User: The target is an ASCH domain-containing protein, and the site mixes exposed nonpolar side chains with charges of both signs. How can a minibinder cover the greasy parts without stranding those charges away from water?

Target: MVAVPTDKGPKMRPIRKVLPDTYFFPDADSRRLLRFNKRYYDVVANGTKVTTVRFDDPVTLGPHTFVFEDDAEHRTLDGRVTEVQYHQLDQMTAEQAGLAPGTSVEEFRRGLRSHYPALSDEDEVGVVAFEVA

Starting binder: QRKLTKEEIEAGKNVLRQFAEQEGLSYNEAVSAVKDGIITVGLRKPGLSKEEQFDIFFENLPILRRLVKENGVSKETFRQVAIEEARRLPKPQ

Predicted structure:
């Protein structure tokens, strides 16, 4: 359980289950994965994109391998998750979501609802801040 | 490539649902954990097909092997269901 801020104070969230690496990979420096669509490789690599918004996908703090999914071959970057903040979807501001100035937060919410069919306005989403190593 | 019946697909999904229940995850969280495990194999052992990545992952995860056996699902059937469910996860923004 990792405490995350909410409107009602810190809320304990389940840590995303990571399958035990000791069965497959006895590597002491095992890293959790943070997956992205392949189109985000350049903007994550150059530091332009430093947040991602997730639903039903708890993300822990600390070292991660960023995986940019591609049907042919995944690309990766080493990085870390620095912060996770939860917001109710219909109360989240553009700044909280990490949107560029002038970007419509309502259009962004609509995109999230389309992307996550189970997501409703009353649900919480996690804004994940990260940095490349 | 063998096409699965609707019954086979549902049986494979039931394995995933039971895995999610046992691990205290939502269904999509469980599918995501399986996807991450398969991807991890591929990152550490380059040059494997997705099926080979799954096989290594599966051989090293006793809870899934047990659930597959308990539900009477072949490994091949479960592999196809798990790979397809992983492909269907929403891609993050």
């Amino acid at each position: 359980m990792v405490a995350v801020p909410t409107d009602k104070g810190p809320k304990m969230r389940p840590i995303r289950k990571v399958l035990p690496d000791t069965y497959f990979f006895p590597d002491a420096d095992s890293r959790r994965l943070l997956r992205f669509n392949k189109r985000y490789y350049d903007v994550v690599a150059n530091g332009t994109k430093v947040t991602t918004v997730r639903f039903d996908d708890p993300v822990t703090l600390g070292p991660h391998t960023f995986v940019f999914e591609d049907d042919a071959e995944h690309r990766t970057l080493d990085g870390r998750v620095t912060e996770v903040q939860y917001h109710q979807l219909d109360q989240m501001t553009a700044e909280q979501a990490g949107l560029a100035p002038g970007t419509s937060v309502e259009e962004f919410r609509r995109g999230l609802r389309s992307h996550y069919p189970a997501l409703s306005d009353e649900d919480e989403v996690g804004v994940v801040a990260f940095e490349v190593a | 490539q063998r096409k699965l019946t609707k019954e086979e697909i549902e049986a494979g999904k039931n394995v995933l649902r039971q895995f999610a229940e046992q691990e205290g995850l939502s269904y999509n969280e469980a599918v995501s954990a399986v996807k991450d495990g398969i991807i991890t194999v591929g990152l550490r052992k380059p040059g494997l097909s997705k099926e080979e990545q799954f096989d290594i992952f599966f051989e090293n995860l006793p809870i899934l092997r047990r659930l597959v056996k308990e539900n009477g699902v072949s490994k091949e059937t479960f592999r196809q269901v798990a790979i397809e469910e992983a492909r269907r996860l929403p891609k993050p923004q």

Reply: It has to match shape and polarity together. All structures and outcomes here are model predictions, plausible but not verified by measurement. Each candidate is compared with the template, the best design so far. Residues are the binder's unless assigned to the target.

User: Would S26T with F57M make the binder hold the target any differently?

Reply: Yes, more strongly, by prediction, so both replacements enter the template. In a loop, T26 keeps serine's hydrogen bond to target D56. In helix 3, F57 lies against target L19 and F24, whereas M57 only grazes F24. E29 gains a salt bridge to target R16, which may help, but neither replacement can be credited alone.

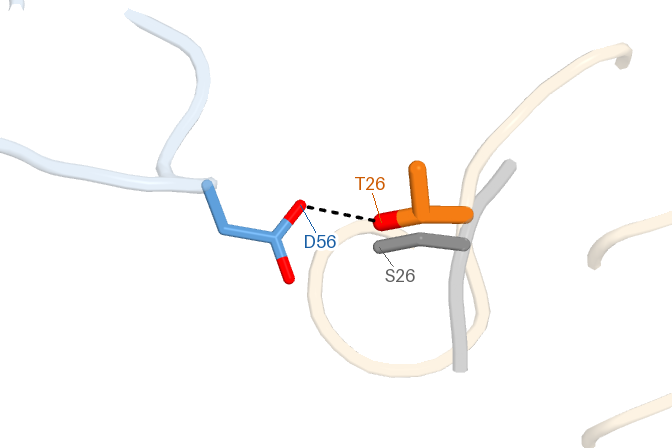
S26T beside target D56, with the old side chain gray, the new one orange and target residues blue. Only one of the repeated predictions is pictured each time, with dashes for its possible hydrogen bonds; the text follows the consensus of the predictions, so the two can differ.

User: If we make T26H and V41A, do we lose affinity?

Reply: No, predicted affinity rises, and this becomes the template. H26 still hydrogen-bonds to target D56, and A41 in helix 2 still meets target F25. I56 now reaches that ring too, and S32 adds a backbone hydrogen bond with target R35. The smaller alanine may let the surfaces settle closer, though its effect is not isolated.

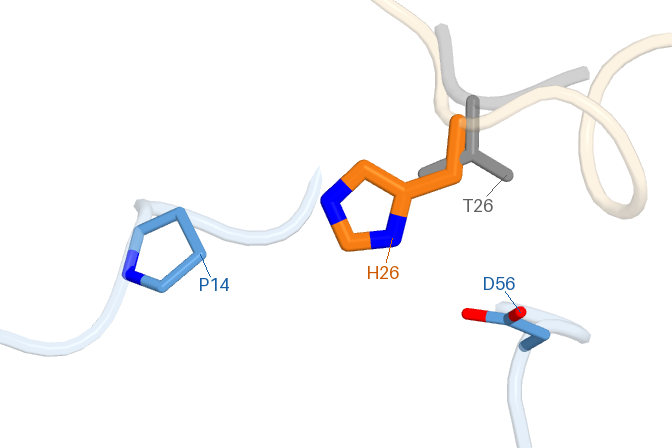
T26H with target P14 and D56.

User: I need a binder at least as good as the template. Does N28R with I39K clear that bar?

Reply: No, it is predicted to fall far short. In helix 2, N28 only brushes target D56, while I39 nestles against target L33, V67 and H74. The candidate cannot be placed reliably, so its contacts are unknown. Lysine may suit that patch poorly, but the arginine could also be responsible.

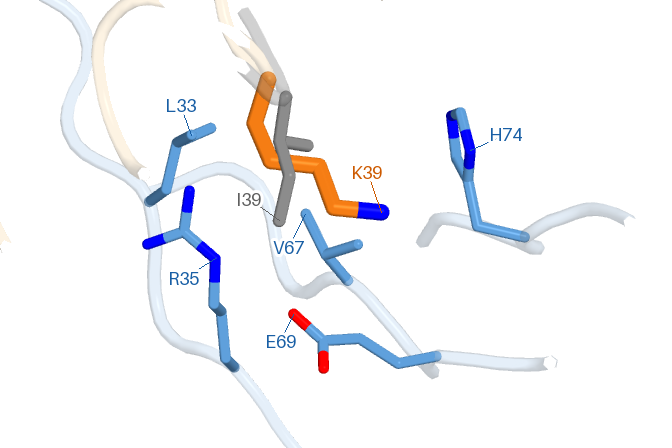
I39K with target L33, R35, V67, E69 and H74.

User: Suppose I introduce F19Y and L43A. What happens to binding?

Reply: Modelled binding decreases sharply. In helix 1, Y19 rests on target Y23 as phenylalanine does, but in helix 2, A43 loses leucine's contact with target T76. E23 and L25 also leave target L19, and S32 loses its backbone bond. Looser packing is a plausible cause.

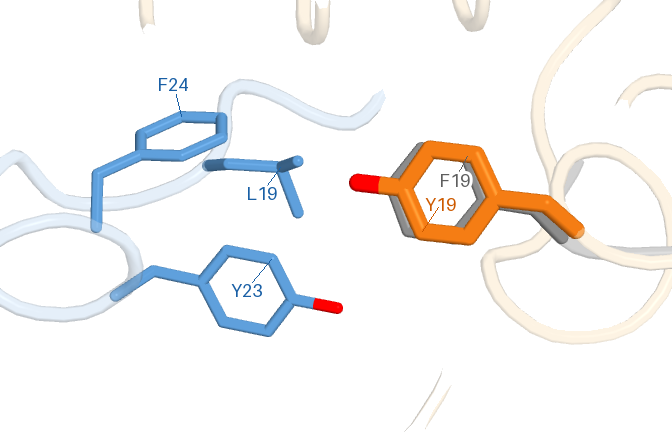
F19Y with target L19, Y23 and F24.

User: Does H26A with D36W improve binding?

Reply: No, predicted binding is far worse. H26 hydrogen-bonds to target D56, while D36 in helix 2 touches target L33 and forms a salt bridge with target R35. No trustworthy bound arrangement emerges for the candidate. Losing both polar partners, or crowding by tryptophan, could explain it.

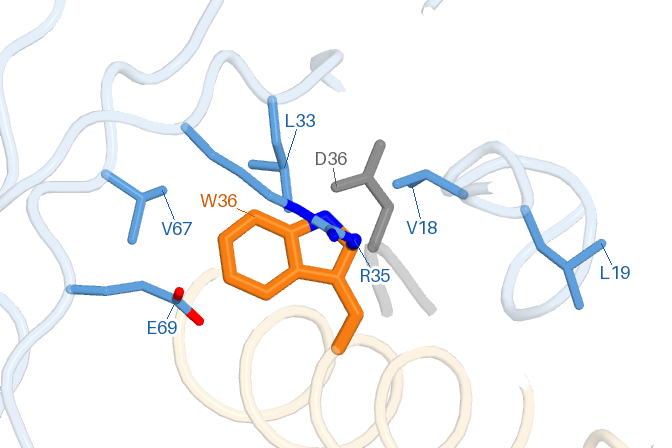
D36W with target V18, L19, L33, R35, V67 and E69.

User: What happens to affinity when F19Y is paired with I63T?

Reply: Computed affinity falls. Y19 trades contact with target Y23 for a hydrogen bond to target D21, and T63 in helix 4 gives up isoleucine's faint touch on target Y23. E23 also disengages from target L19 and Y23. Both candidates containing F19Y disturb E23, which casts suspicion on the added hydroxyl without isolating it.

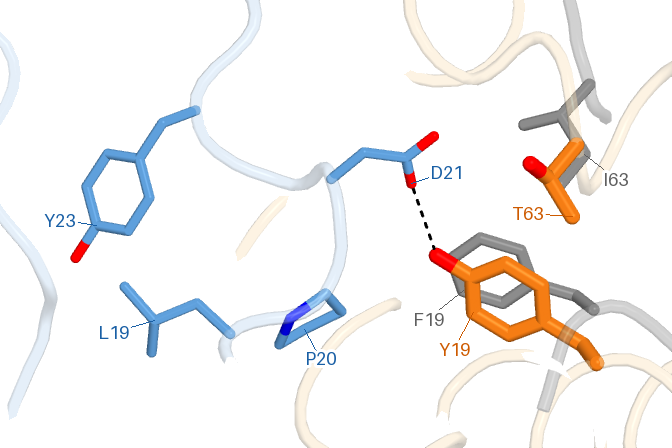
F19Y and I63T with target L19, P20, D21 and Y23.

User: Would K35Q with P92W bind any differently from the template?

Reply: Yes, much more weakly, by prediction. In helix 2, Q35 turns lysine's salt bridge with target E69 into a hydrogen bond. In the tail, W92 exchanges proline's packing against target R35 and R54 for a backbone hydrogen bond with target Y40, and Q93 loses its backbone bond with target T52. New contacts from I39 and Q53 apparently cannot compensate.

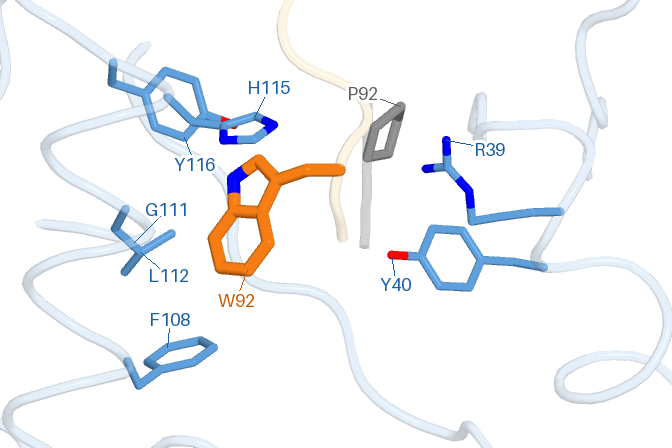
P92W with target R39, Y40, H115 and Y116, the old binder overlaid on the new pose.

User: If we make E23Q and E29F, do we lose affinity?

Reply: Yes, predicted affinity falls. Q23 in helix 1 stays against target L19 and Y23 but loses glutamate's bonds to target K17. F29 in helix 2 keeps contact with target P58 while leaving target R16 and D56. Two salt bridges disappear together, and either loss might matter.

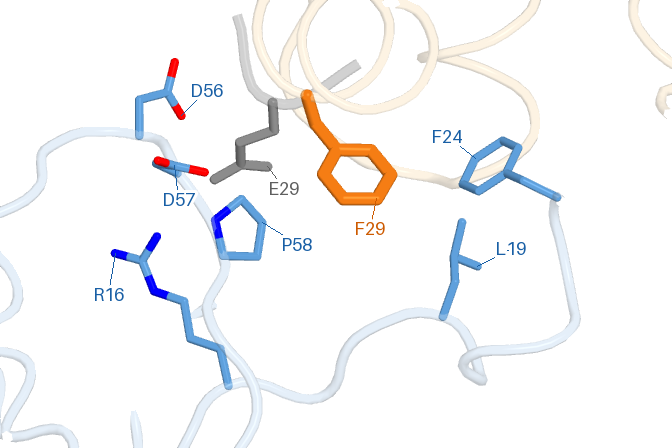
E29F with target R16, D56, D57 and P58.

User: Is I9V with D36N at least as good as the template?

Reply: Yes, it is predicted to match it, so the template stays. Position 9 in helix 1 has no lasting target contact either way. N36 still touches target L33 and hydrogen-bonds to target R35 in place of the salt bridge, suggesting that a neutral polar partner suffices.

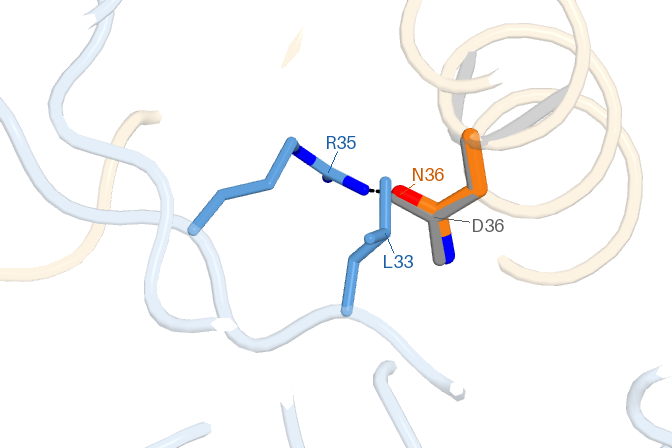
D36N with target L33 and R35.

User: I'm planning to introduce N60Y. What happens to binding?

Reply: Modelled binding decreases. N60 in helix 3 meets target F25, while Y60 spreads over target F24, F25 and P26. These broader contacts do not explain the decline.

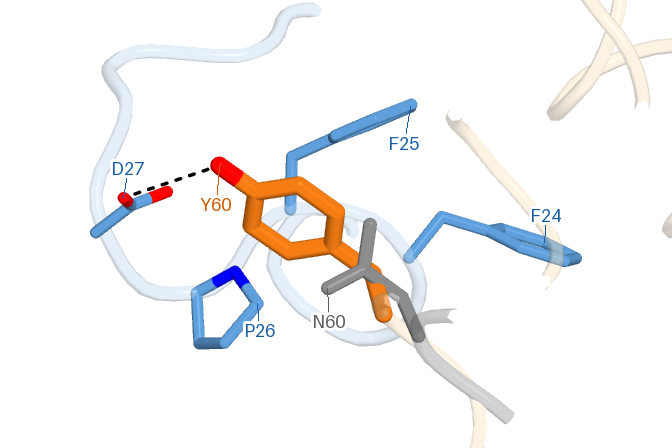
N60Y with target F24, F25, P26 and D27.

User: Does K35Q alone improve binding?

Reply: No, it makes predicted binding much worse. Both side chains lie against target R35, and glutamine removes a positive charge beside that arginine. However, the salt bridge to target E69 becomes a hydrogen bond, so the attraction probably outweighs the repulsion. This replacement could by itself account for the drop seen alongside P92W.

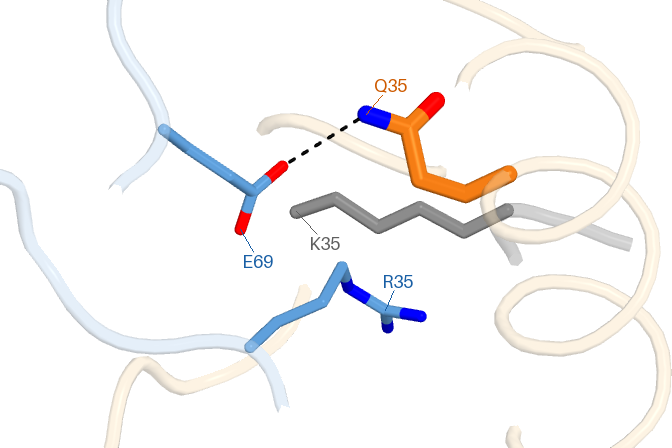
K35Q with target R35 and E69.

User: What happens to affinity with I56L and L61T?

Reply: Computed affinity holds steady, and neither is carried forward. In helix 3, leucine takes over isoleucine's contact with target F25. In the following loop, L61 touches target Y23 and F24, while T61 reaches only F24, a loss that seems tolerable in this pairing.

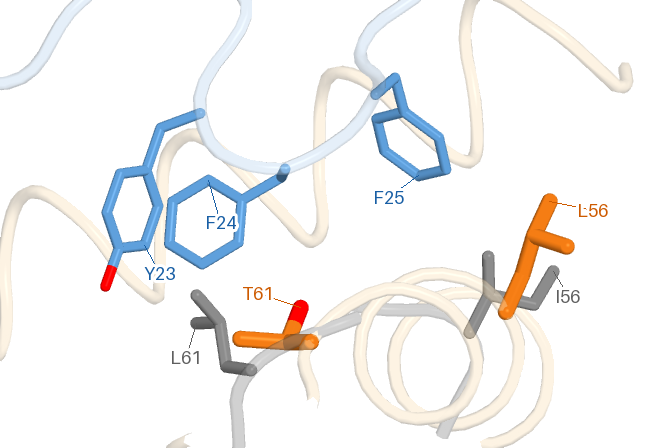
L61T and I56L with target Y23, F24 and F25.

User: Would E29F with I39N change how the binder holds the target?

Reply: Yes, it is expected to bind far more weakly. F29 lies along target D56, D57 and P58, without glutamate's salt bridge to target R16. N39 merely skims target L33, R35, E69 and H74, where isoleucine packs firmly. Both a greasy ring beside acids and the slack at 39 may contribute.

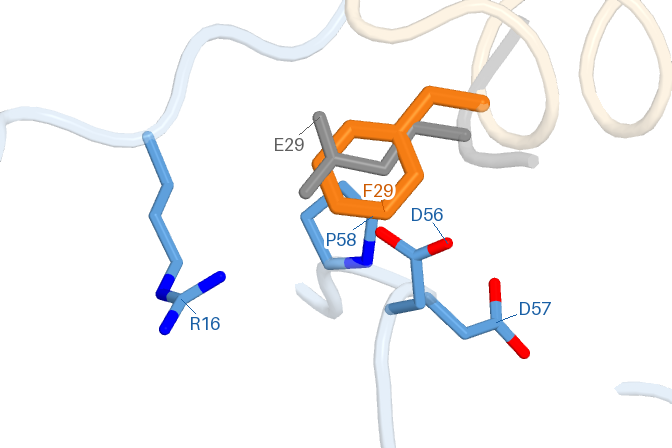
E29F with target R16, D56, D57 and P58.

User: If we make R44L and N60W, do we lose affinity?

Reply: Yes, predicted affinity falls steeply. R44 in helix 2 rests on target F25 and pairs with target D27, and leucine does neither. W60 shifts from target F25 to target F24 and P26, while A41 and I56 also lose target F25. Uncovering that ring is a likely cost, whichever replacement drives it.

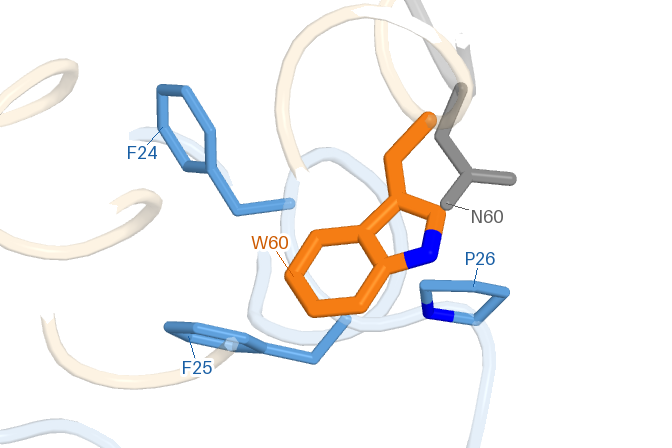
N60W with target F24, F25 and P26.

User: I need to equal the template or beat it. Does H26S with Q93I manage that?

Reply: Yes, it matches it in predicted binding, without displacing it. Serine preserves the hydrogen bond to target D56. I93 keeps glutamine's backbone bonds with target K49 and T52 and adds packing against target Y40 and H115. The preserved bonds may be what counts.

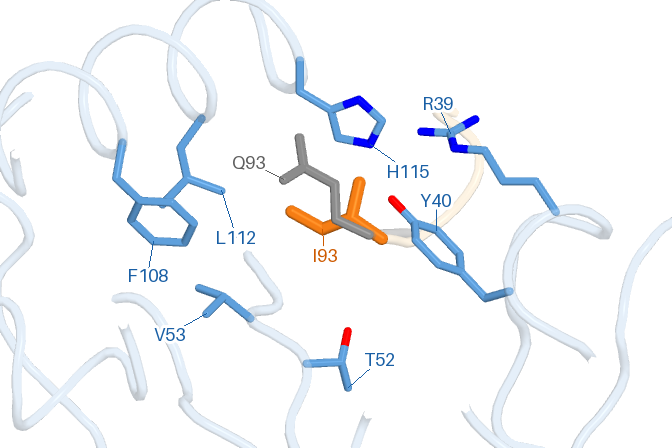
Q93I with target R39, Y40, T52 and H115.

User: Suppose I introduce E29Q. What happens to binding?

Reply: Modelled binding increases, and this becomes the template. E29 pairs with target R16 but sits beside the negative target D56. Q29 gives up the salt bridge, hydrogen-bonds to target D56 and the backbone of target I15, and stays against target P58. Turning repulsion into a hydrogen bond probably helps. Elsewhere, H26 reaches target M12 and Q93 bonds to target R39 and Y40, though P90 leaves target H115.

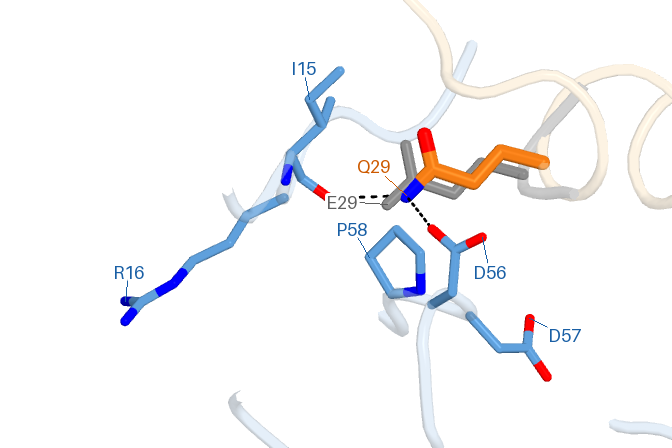
E29Q with target I15, R16, D56, D57 and P58.

User: Does T40I with Q93L improve binding?

Reply: No, it is predicted to be roughly neutral, so the template stands. In helix 2, I40 adds target D21 and L33 to threonine's contact with target F25. L93 loses glutamine's hydrogen bonds to target R39, Y40 and H115, but lies against target H115 and Y116, with backbone bonds to target T52 and R54. Gains and losses may cancel.

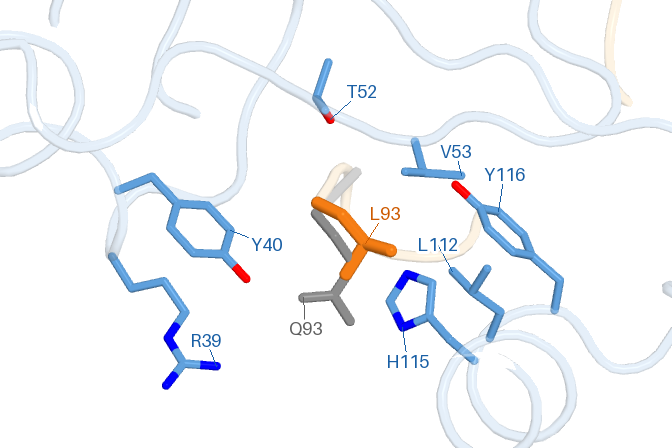
Q93L with target R39, Y40, T52, H115 and Y116.

User: What happens to affinity when V34L and I39E are introduced?

Reply: Computed affinity holds steady, and neither is kept. In helix 2, L34 settles on target F24, which valine hardly reaches. E39 keeps target H74 but leaves target L33 and V67 and approaches the like-charged target E69. The contacts do not clearly explain this tolerance, though leucine may offset a cost.

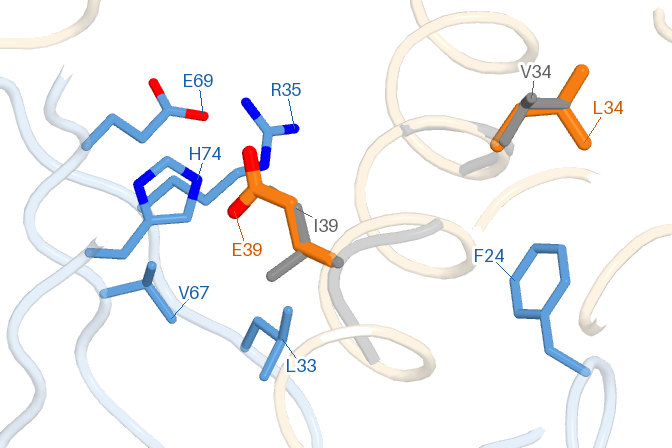
I39E and V34L with target F24, L33, V67, E69 and H74.

User: Would S32A with N60D bind any differently?

Reply: No, essentially no differently, by prediction. A32 loses serine's hydrogen bonds to target R35, and D60 loses asparagine's contacts with target F24 and F25. Those interactions may be dispensable, or balanced as I39 meets target R35 and Q93 leans on target Y40.

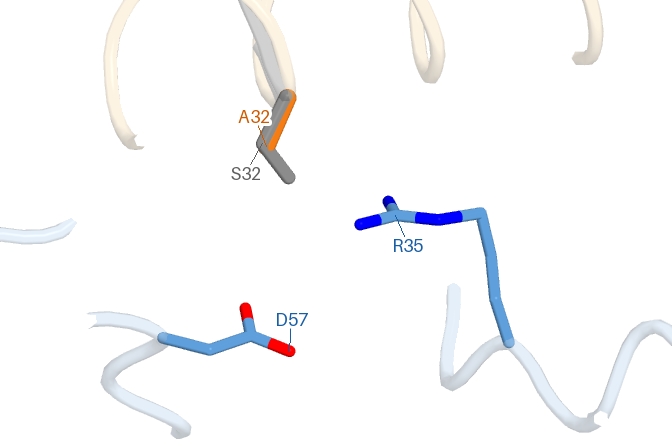
S32A with target R35 and D57.

User: Which design is best overall?

Reply: The E29Q template, which also carries H26, A41 and M57. It is predicted to bind far better than the start.

Final binder: QRKLTKEEIEAGKNVLRQFAEQEGLHYNQAVSAVKDGIITAGLRKPGLSKEEQFDIMFENLPILRRLVKENGVSKETFRQVAIEEARRLPKPQ

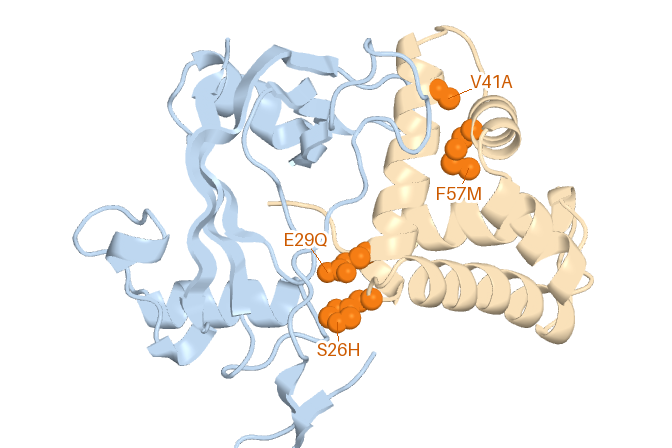
The final complex, with the target pale blue, the binder pale orange and side chains that differ from the start as orange spheres.

User: What does this target want from a binder?

Reply: The predictions favor lysine at 35 facing target E69 and neutral glutamine at 29 beside target D56, each supported by a single replacement. They also favor a hydrogen-bonding side chain at 26 for target D56, and aspartate or asparagine at 36 for target R35. The target's aromatic stretch, Y23 to F25, is best covered by F19, A41, R44, M57 and an aliphatic residue at 56, with L43 against target T76, although that evidence comes from paired replacements. Position 93 accepts polar or aliphatic side chains while its backbone bond with target T52 persists.

The predictions disfavor glutamine at 35 and a large aromatic at 60. Less certainly, they argue against tyrosine at 19, phenylalanine at 29, tryptophan at 36, and lysine or asparagine at 39, where isoleucine is the safer choice even though glutamate is tolerated alongside V34L.